# Mutating a nanobody against a Streptomyces SMI1/KNR4 family protein

Target, an SMI1/KNR4 family protein from Streptomyces: MASSQLPPGWTLEEIRRVSGDREARPLHTARVVTGWPVQSGRLRPEIVLGFHDLCLVKAVNDEDWYMGSLNDDGSVTCWSVYGNFYDALRGL

Starting nanobody, numbered sequentially along its chain: DVQLVESGGGSVQAGGSLRLSCAASGKISSNSPMGWFRQAPGKEREGVAAGVAGVDKTYYADSVKGRFTVSLDNAENTVYLQMNSLKPEDTALYYCAAVVPVRLPSGRGEPIEYWGQGTQVTVSS

This is the structural model for those sequences.
Amino acid sequence: MASSQLPPGWTLEEIRRVSGDREARPLHTARVVTGWPVQSGRLRPEIVLGFHDLCLVKAVNDEDWYMGSLNDDGSVTCWSVYGNFYDALRGL
Amino acid sequence: DVQLVESGGGSVQAGGSLRLSCAASGKISSNSPMGWFRQAPGKEREGVAAGVAGVDKTYYADSVKGRFTVSLDNAENTVYLQMNSLKPEDTALYYCAAVVPVRLPSGRGEPIEYWGQGTQVTVSS
């Protein structure tokens, strides 16, 4: 499984431009990612993109994009859900 | 600022049903989750059910699956919890909660959790 990848059809330059975060970057997927409420389950991340202290996550076998907080311990706690990547980038 | 107001709690015999409602006084994006937590005496607060209207997703604790149904009315900023086949162990103070992203003056968003005051559900055997 790739550990640092971009959504198909997107370049890092485009992601940075649309999000407005010039330091946006892909992150390794080897991290704990949970949904709100936390005890309801864990996500299996396929793509993790970092935007300072925010993340966008694409999970395996899930069409939606999750927005969450990048915690100090490297885990991600997700609390918003978007139906496509462009809408998720605009939500940052 | 968002205020959450729960209603619909009360007492019921085991096997009965109750429907909780939670109305939000401010705008909540359809991408923001709204849901229910509960806390029984001497126990930690636990998540019960939640939903995200804009993507039509719902989440349930294992202990309530098949018995409870969460639904969201995005137009009314309201979340409901239909509780069927109630058991004495469902007795708790039930809280409505929502997570709303708020943009700071710096331009970065941050998640803000809003909580209601709770509504008591008591299930007698």

All structures here are predicted, and every verdict on binding is computed from them rather than measured.

## 1. A98->R

With A98->R in CDR3, the modelled interface is about as good as the starting design's. Arginine, like alanine, only grazes target W36, so its length and charge find no use. Elsewhere, binder P101 gains contact with target M67, but binder N31 loses its hydrogen bonds to the target V81 backbone. The starting design remains the template, the design on which each mutant is built and against which it is judged.

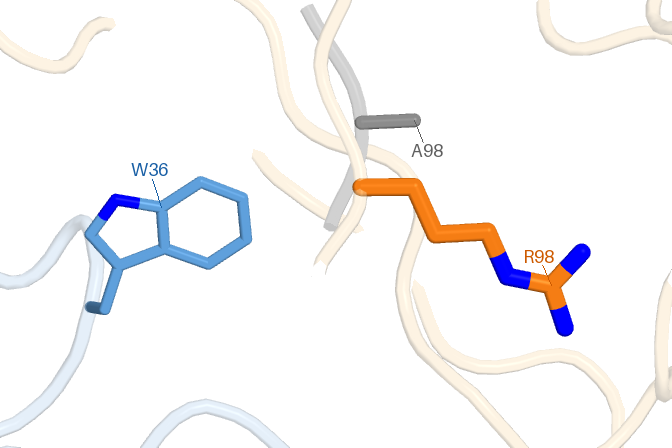
A98->R beside target W36, with the old side chain gray, the new one orange and target residues blue. Each close-up shows one of several predicted models, with close polar atoms joined by dashes; the text counts only contacts that most of the models share.

## 2. V52->I/V55->I

The CDR2 pair V52->I/V55->I is computed to be neutral and is not kept. Both valines rest against target V81, and V55 also reaches target D64 and Y82. With the longer isoleucines the pose shifts: I52 meets target S80, while I55 retains only V81. The extra bulk seems to rearrange the contacts without improving the fit.

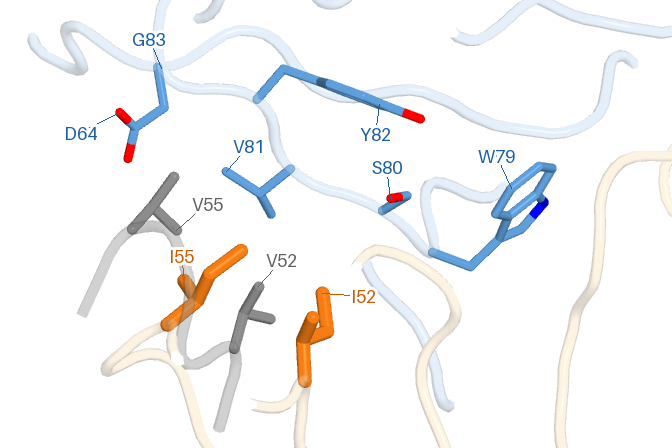
V52->I/V55->I near target D64, S80, V81 and Y82.

## 3. G35->T/Y59->F

G35->T/Y59->F leaves predicted binding essentially unchanged, and the template stays. In CDR1, threonine adds a side chain that touches target P37. In CDR2, F59 gives up the tyrosine's faint contact with target Y66 and V81. Binder A97 and E113 also lose contact with target W36, which may offset the gain.

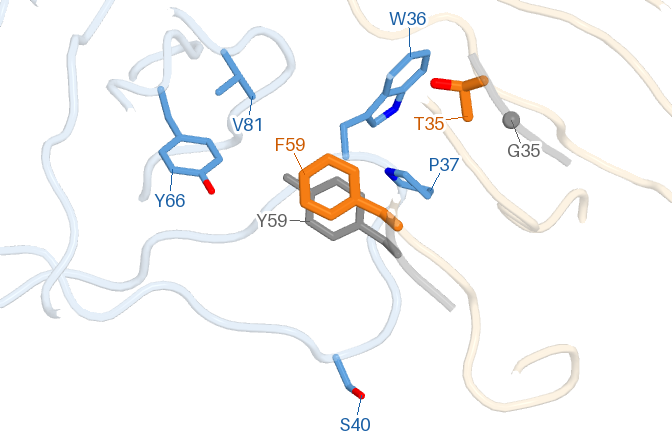
G35->T/Y59->F with target W36, P37, Y66 and V81.

## 4. R108->G/E113->D

In silico, the CDR3 mutant R108->G/E113->D performs on a par with the template, which is retained. Glycine forfeits the arginine's salt bridge to target D21, its hydrogen bond to the target F51 backbone and its packing against target H52. The shorter D113 no longer hydrogen bonds to target W36. These polar links look dispensable, perhaps because water can replace them.

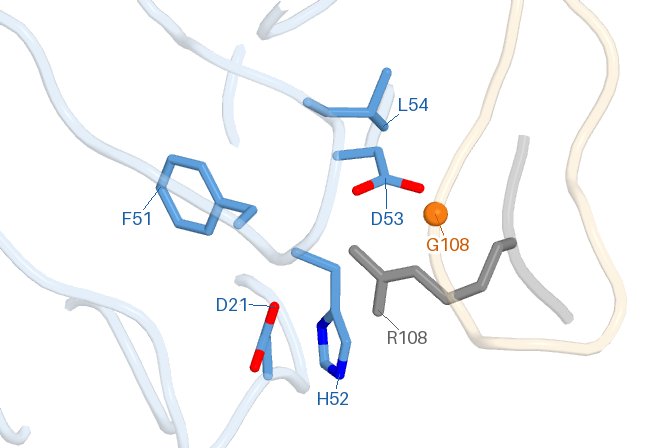
R108->G near target D21, F51 and H52.

## 5. G109->N

G109->N in CDR3 makes no clear difference to the modelled interface and is set aside. Glycine only brushes target L54, whereas asparagine hydrogen bonds to the backbone of target G91. A new hydrogen bond need not be a net gain, since both partners must first give up bonds to water.

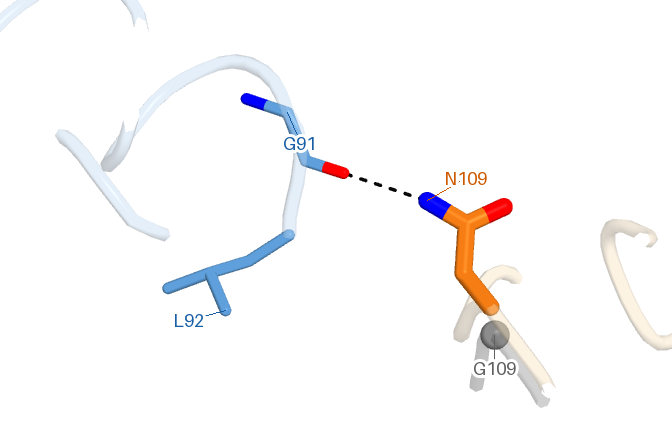
G109->N beside target G91 and L92.

## 6. Y59->F/R103->A

By the model, Y59->F/R103->A is about as likely to bind as the template, so it is not adopted. F59 stays on the fringe, skimming target V38 and Y66. In CDR3, alanine removes the arginine's hydrogen bond to the backbone of target L92, the last residue of the chain. That link apparently contributes little.

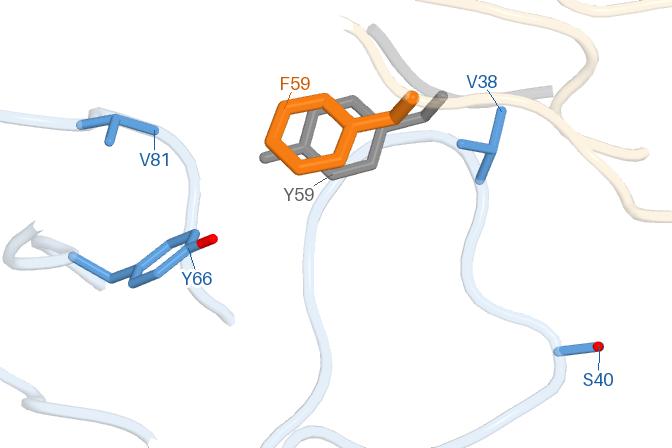
Y59->F among target V38, S40, Y66 and V81.

## 7. S32->T/R103->H

The computed effect of S32->T/R103->H is negligible, and neither mutation carries forward. Threonine gives CDR1 a contact with target S80 that serine lacks, while neighboring binder P33 loses target W79. H103 makes no lasting contact, again suggesting that the arginine's bond to target L92 is optional.

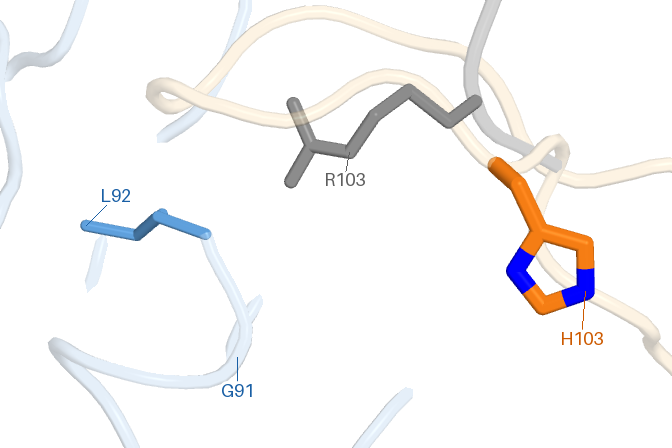
R103->H near target G91 and L92.

## 8. A53->S/G109->L

With A53->S/G109->L, the modelled interface improves, and this mutant becomes the template. Position 53 in CDR2 has no stable target contact as either alanine or serine. L109, however, nestles against target L54 and W79, nonpolar strand residues well suited to a leucine. Binder S32 also gains a hydrogen bond to target S80, while binder P33 loses W79.

Burying nonpolar surface is the likeliest explanation, and it fits the lack of gain from polar N109. Still, the two mutations are never tested apart.

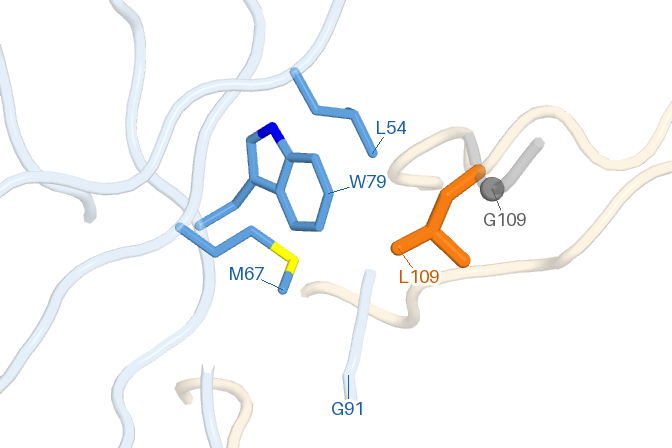
G109->L with target L54, M67, W79 and G91.

## 9. P33->I/V52->L

P33->I/V52->L is predicted neither to improve nor to impair binding, so the template stands. In CDR1, I33 touches target W36 and W79, where the template's proline touches only W36. L52 lies against target V81 just as valine does. Binder N31 loses its backbone pairing with V81 and bonds to target S80 instead, so the changes may cancel.

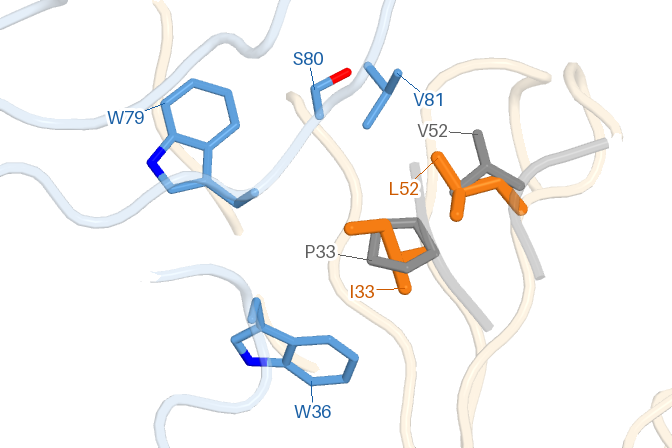
P33->I/V52->L with target W36, W79, S80 and V81.

## 10. N31->D/L109->D

N31->D/L109->D is computed to be strongly unfavorable and is discarded. In the template, N31 of CDR1 hydrogen bonds to the target V81 backbone and leans on target Y82, while L109 covers target L54 and W79. The mutant cannot be placed reliably on the target, so its contacts are unknown.

Aspartate lacks asparagine's side-chain hydrogen bond donor and is costly to bury in a leucine's place. Nearby acidic target residues may also repel it. Either mutation, or both, could be responsible.

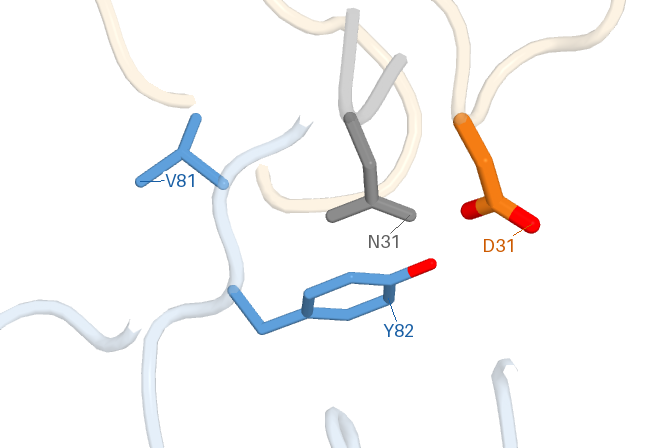
The site of N31->D, with target V81 and Y82.

## 11. Y59->F/A98->D

The modelled interface holds steady with Y59->F/A98->D, and the template is unchanged. Y59 hydrogen bonds to target Y66 in this template, and phenylalanine, lacking the hydroxyl, settles against target V38 instead. D98 hardly reaches target W36. Position 98 tolerates either charge, probably because it contributes so little to the interface.

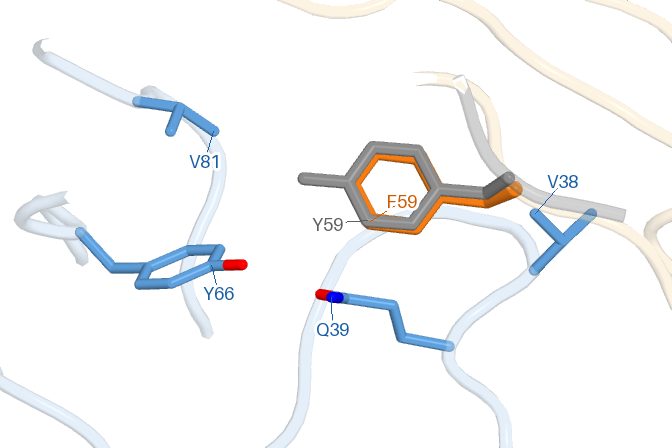
Y59->F near target V38, Q39, Y66 and V81.

## 12. K57->Y/R108->I

K57->Y/R108->I comes out level with the template in silico and is dropped. In CDR2, tyrosine exchanges the lysine's salt bridges to target D62 and D64 for contact with target Y66 and V81. I108 loses the salt bridge that arginine now makes to target D53. New ring packing may compensate, or these charge pairs may be worth little.

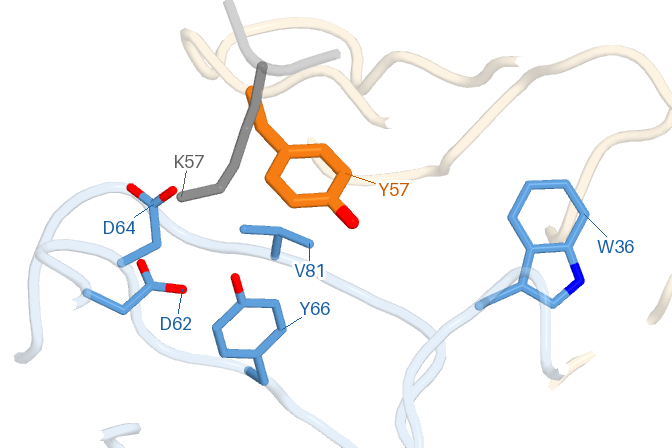
K57->Y among target D62, D64, Y66 and V81.

## 13. E113->I

Predicted binding is indifferent to E113->I, which is not kept. Glutamate accepts a hydrogen bond from target W36, whereas isoleucine rests against that residue. Tryptophan offers both an NH group and a broad nonpolar face, and at this CDR3 position either kind of contact seems to serve.

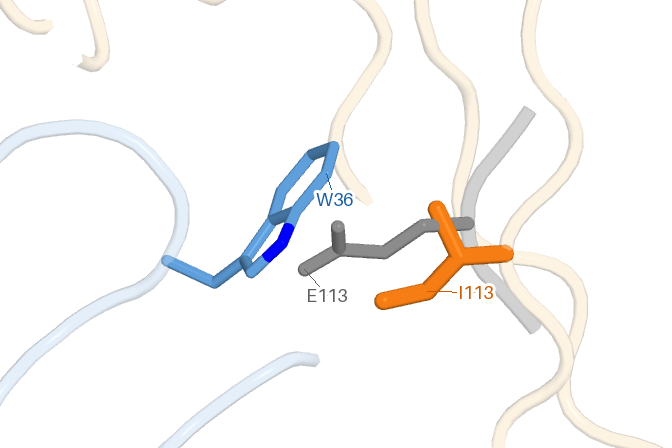
E113->I beside target W36.

## 14. N31->Y/P33->I

For N31->Y/P33->I in CDR1, the model finds no real gain or loss, and the template remains. Y31 keeps the contact with target Y82 but trades the hydrogen bonds to target V81 for one from its backbone to target S80. I33 again spans target W36 and W79. Asparagine is thus not indispensable at position 31, at least alongside I33.

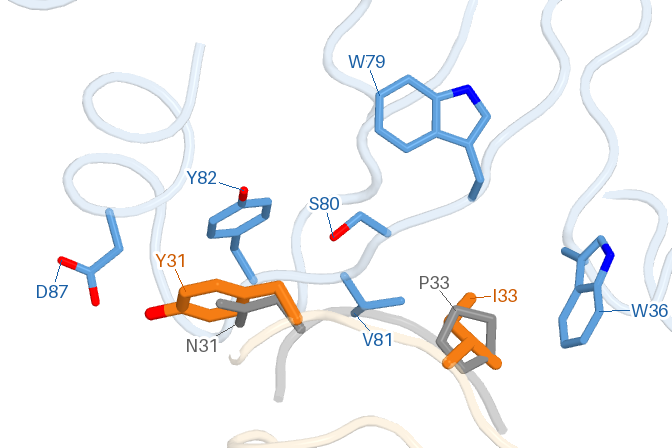
N31->Y/P33->I with target W36, W79, S80, V81 and Y82.

## 15. M34->L/P111->D

M34->L/P111->D underperforms in silico and is rejected. Position 34 in CDR1 scarcely meets target W36 with either side chain. In CDR3, D111 still lies against target W79, but puts a charge where proline offers a rigid, nonpolar ring. Hydrogen bonds from binder S32 to target S80 and binder Y59 to target Y66 also disappear. Losing the proline is a plausible cause, though L34 could disturb the nanobody's own packing.

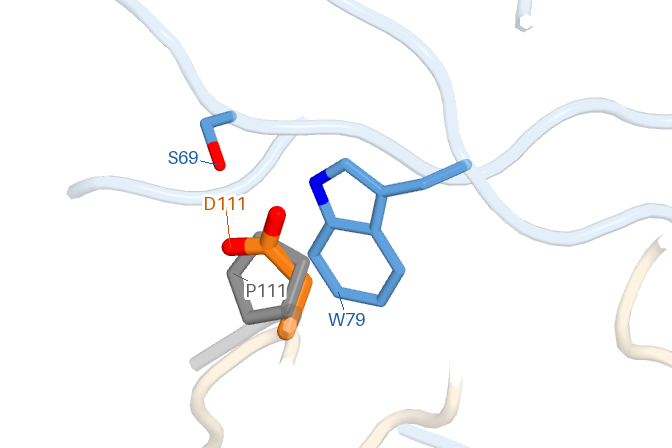
P111->D near target S69 and W79.

## 16. K57->N

K57->N in CDR2 is predicted to improve binding and gives the new template. The lysine's salt bridges to target D62 and D64 give way to hydrogen bonds with target D64 and Y66, plus contact with target V81. Binder Y59 loses its bond to Y66 and now lies along target P37, Q39 and S40, while the backbone of binder G47 bonds to Q39.

This lone mutation earns the credit. Its short, neutral side chain may let the surrounding region settle more closely on the target.

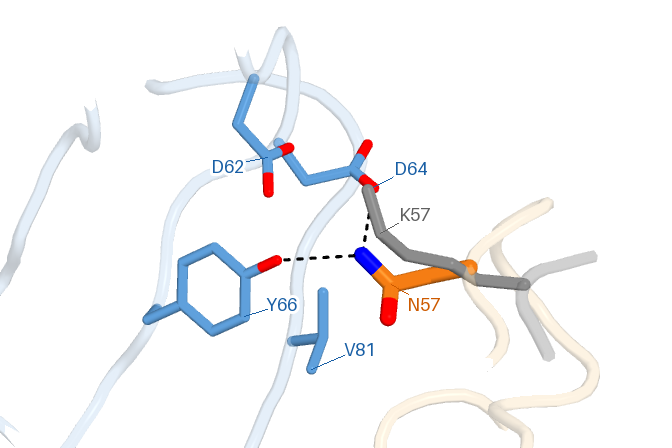
K57->N with target D62, D64, Y66 and V81.

## 17. N57->K/Y59->W

The CDR2 mutant N57->K/Y59->W outperforms the template in silico and replaces it. Lysine returns to its salt bridges with target D62 and D64. W59 covers target P37, Q39 and S40, as the tyrosine does, though without the hydrogen bond to the Q39 backbone.

This design differs from mutant 8 only by Y59->W, and it surpasses a design that already beats mutant 8. That points to tryptophan as the source of the gain, probably because its larger ring buries more surface, which the smaller phenylalanine cannot do. N57 together with W59 remains untested.

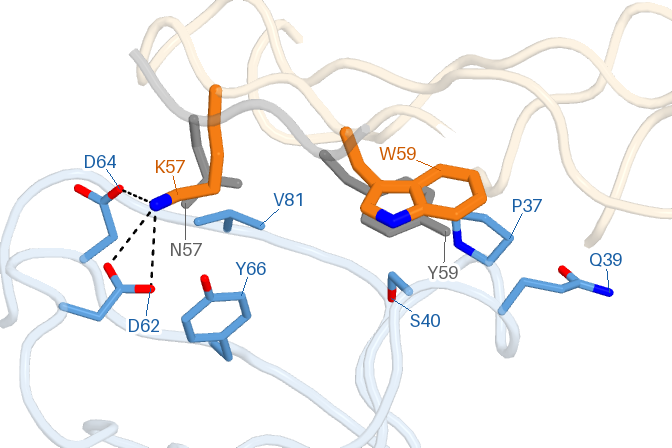
N57->K/Y59->W with target P37, Q39, S40, D62, D64 and Y66.

## 18. M34->Y/P111->W

Under M34->Y/P111->W the modelled interface deteriorates, so the template is kept. Y34 remains marginal to target W36. W111 extends the proline's contact with target W79 to target M67 and S80. However, binder N31 loses its backbone pairing with target V81, and binder V55 loses target D64 and V81. The bulky ring may push these partners apart, but as in mutant 15, the change at position 34 could also be to blame.

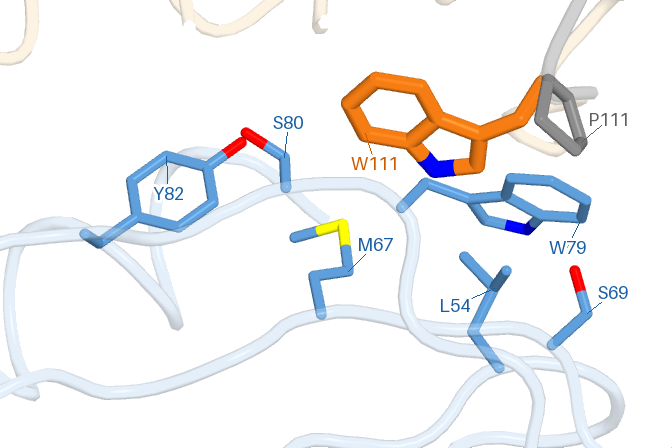
P111->W among target M67, W79 and S80.

## The final design

Mutant 17 is the best overall. It carries A53->S/Y59->W/G109->L, has a confidently modelled interface and is predicted to bind far better than the starting design.

Final sequence: DVQLVESGGGSVQAGGSLRLSCAASGKISSNSPMGWFRQAPGKEREGVAAGVSGVDKTWYADSVKGRFTVSLDNAENTVYLQMNSLKPEDTALYYCAAVVPVRLPSGRLEPIEYWGQGTQVTVSS

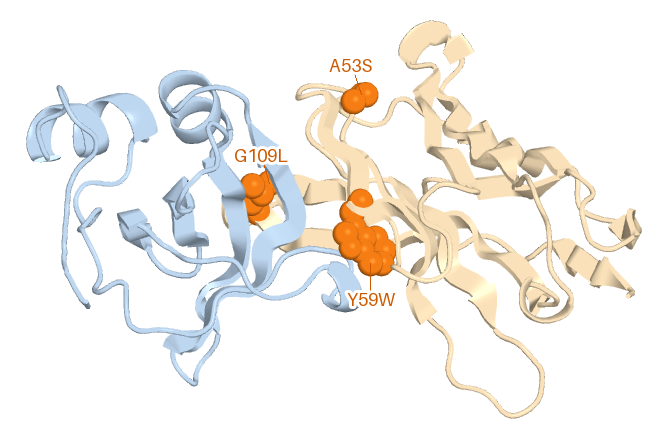
The whole final complex, with the target pale blue, the binder pale orange and side chains that differ from the start as orange spheres.

## What this target wants

The predictions favor nonpolar cover for target W36 and W79. Binder P33 and V99 touch both, F37, A50 and A97 meet W36, and P101, L109 and P111 meet W79. Along the neighboring target strand, binder N31 hydrogen bonds to the V81 backbone, and valine suffices at binder positions 52 and 55.

The favored additions are tryptophan at binder position 59, over target P37, Q39 and S40, and leucine at 109, against target L54 and W79, although the leucine is only tested together with S53. Binder position 57 suits a polar side chain that reaches target D64: asparagine is preferred alongside Y59, and lysine works alongside W59. Binder positions 98, 103, 108 and 113 tolerate varied chemistry.

The predictions argue against placing aspartates at both binder positions 31 and 109, and against replacing M34 and P111 together. They also give little reason to add bulk or hydrogen bonds for their own sake, since new contacts often come at the cost of existing ones.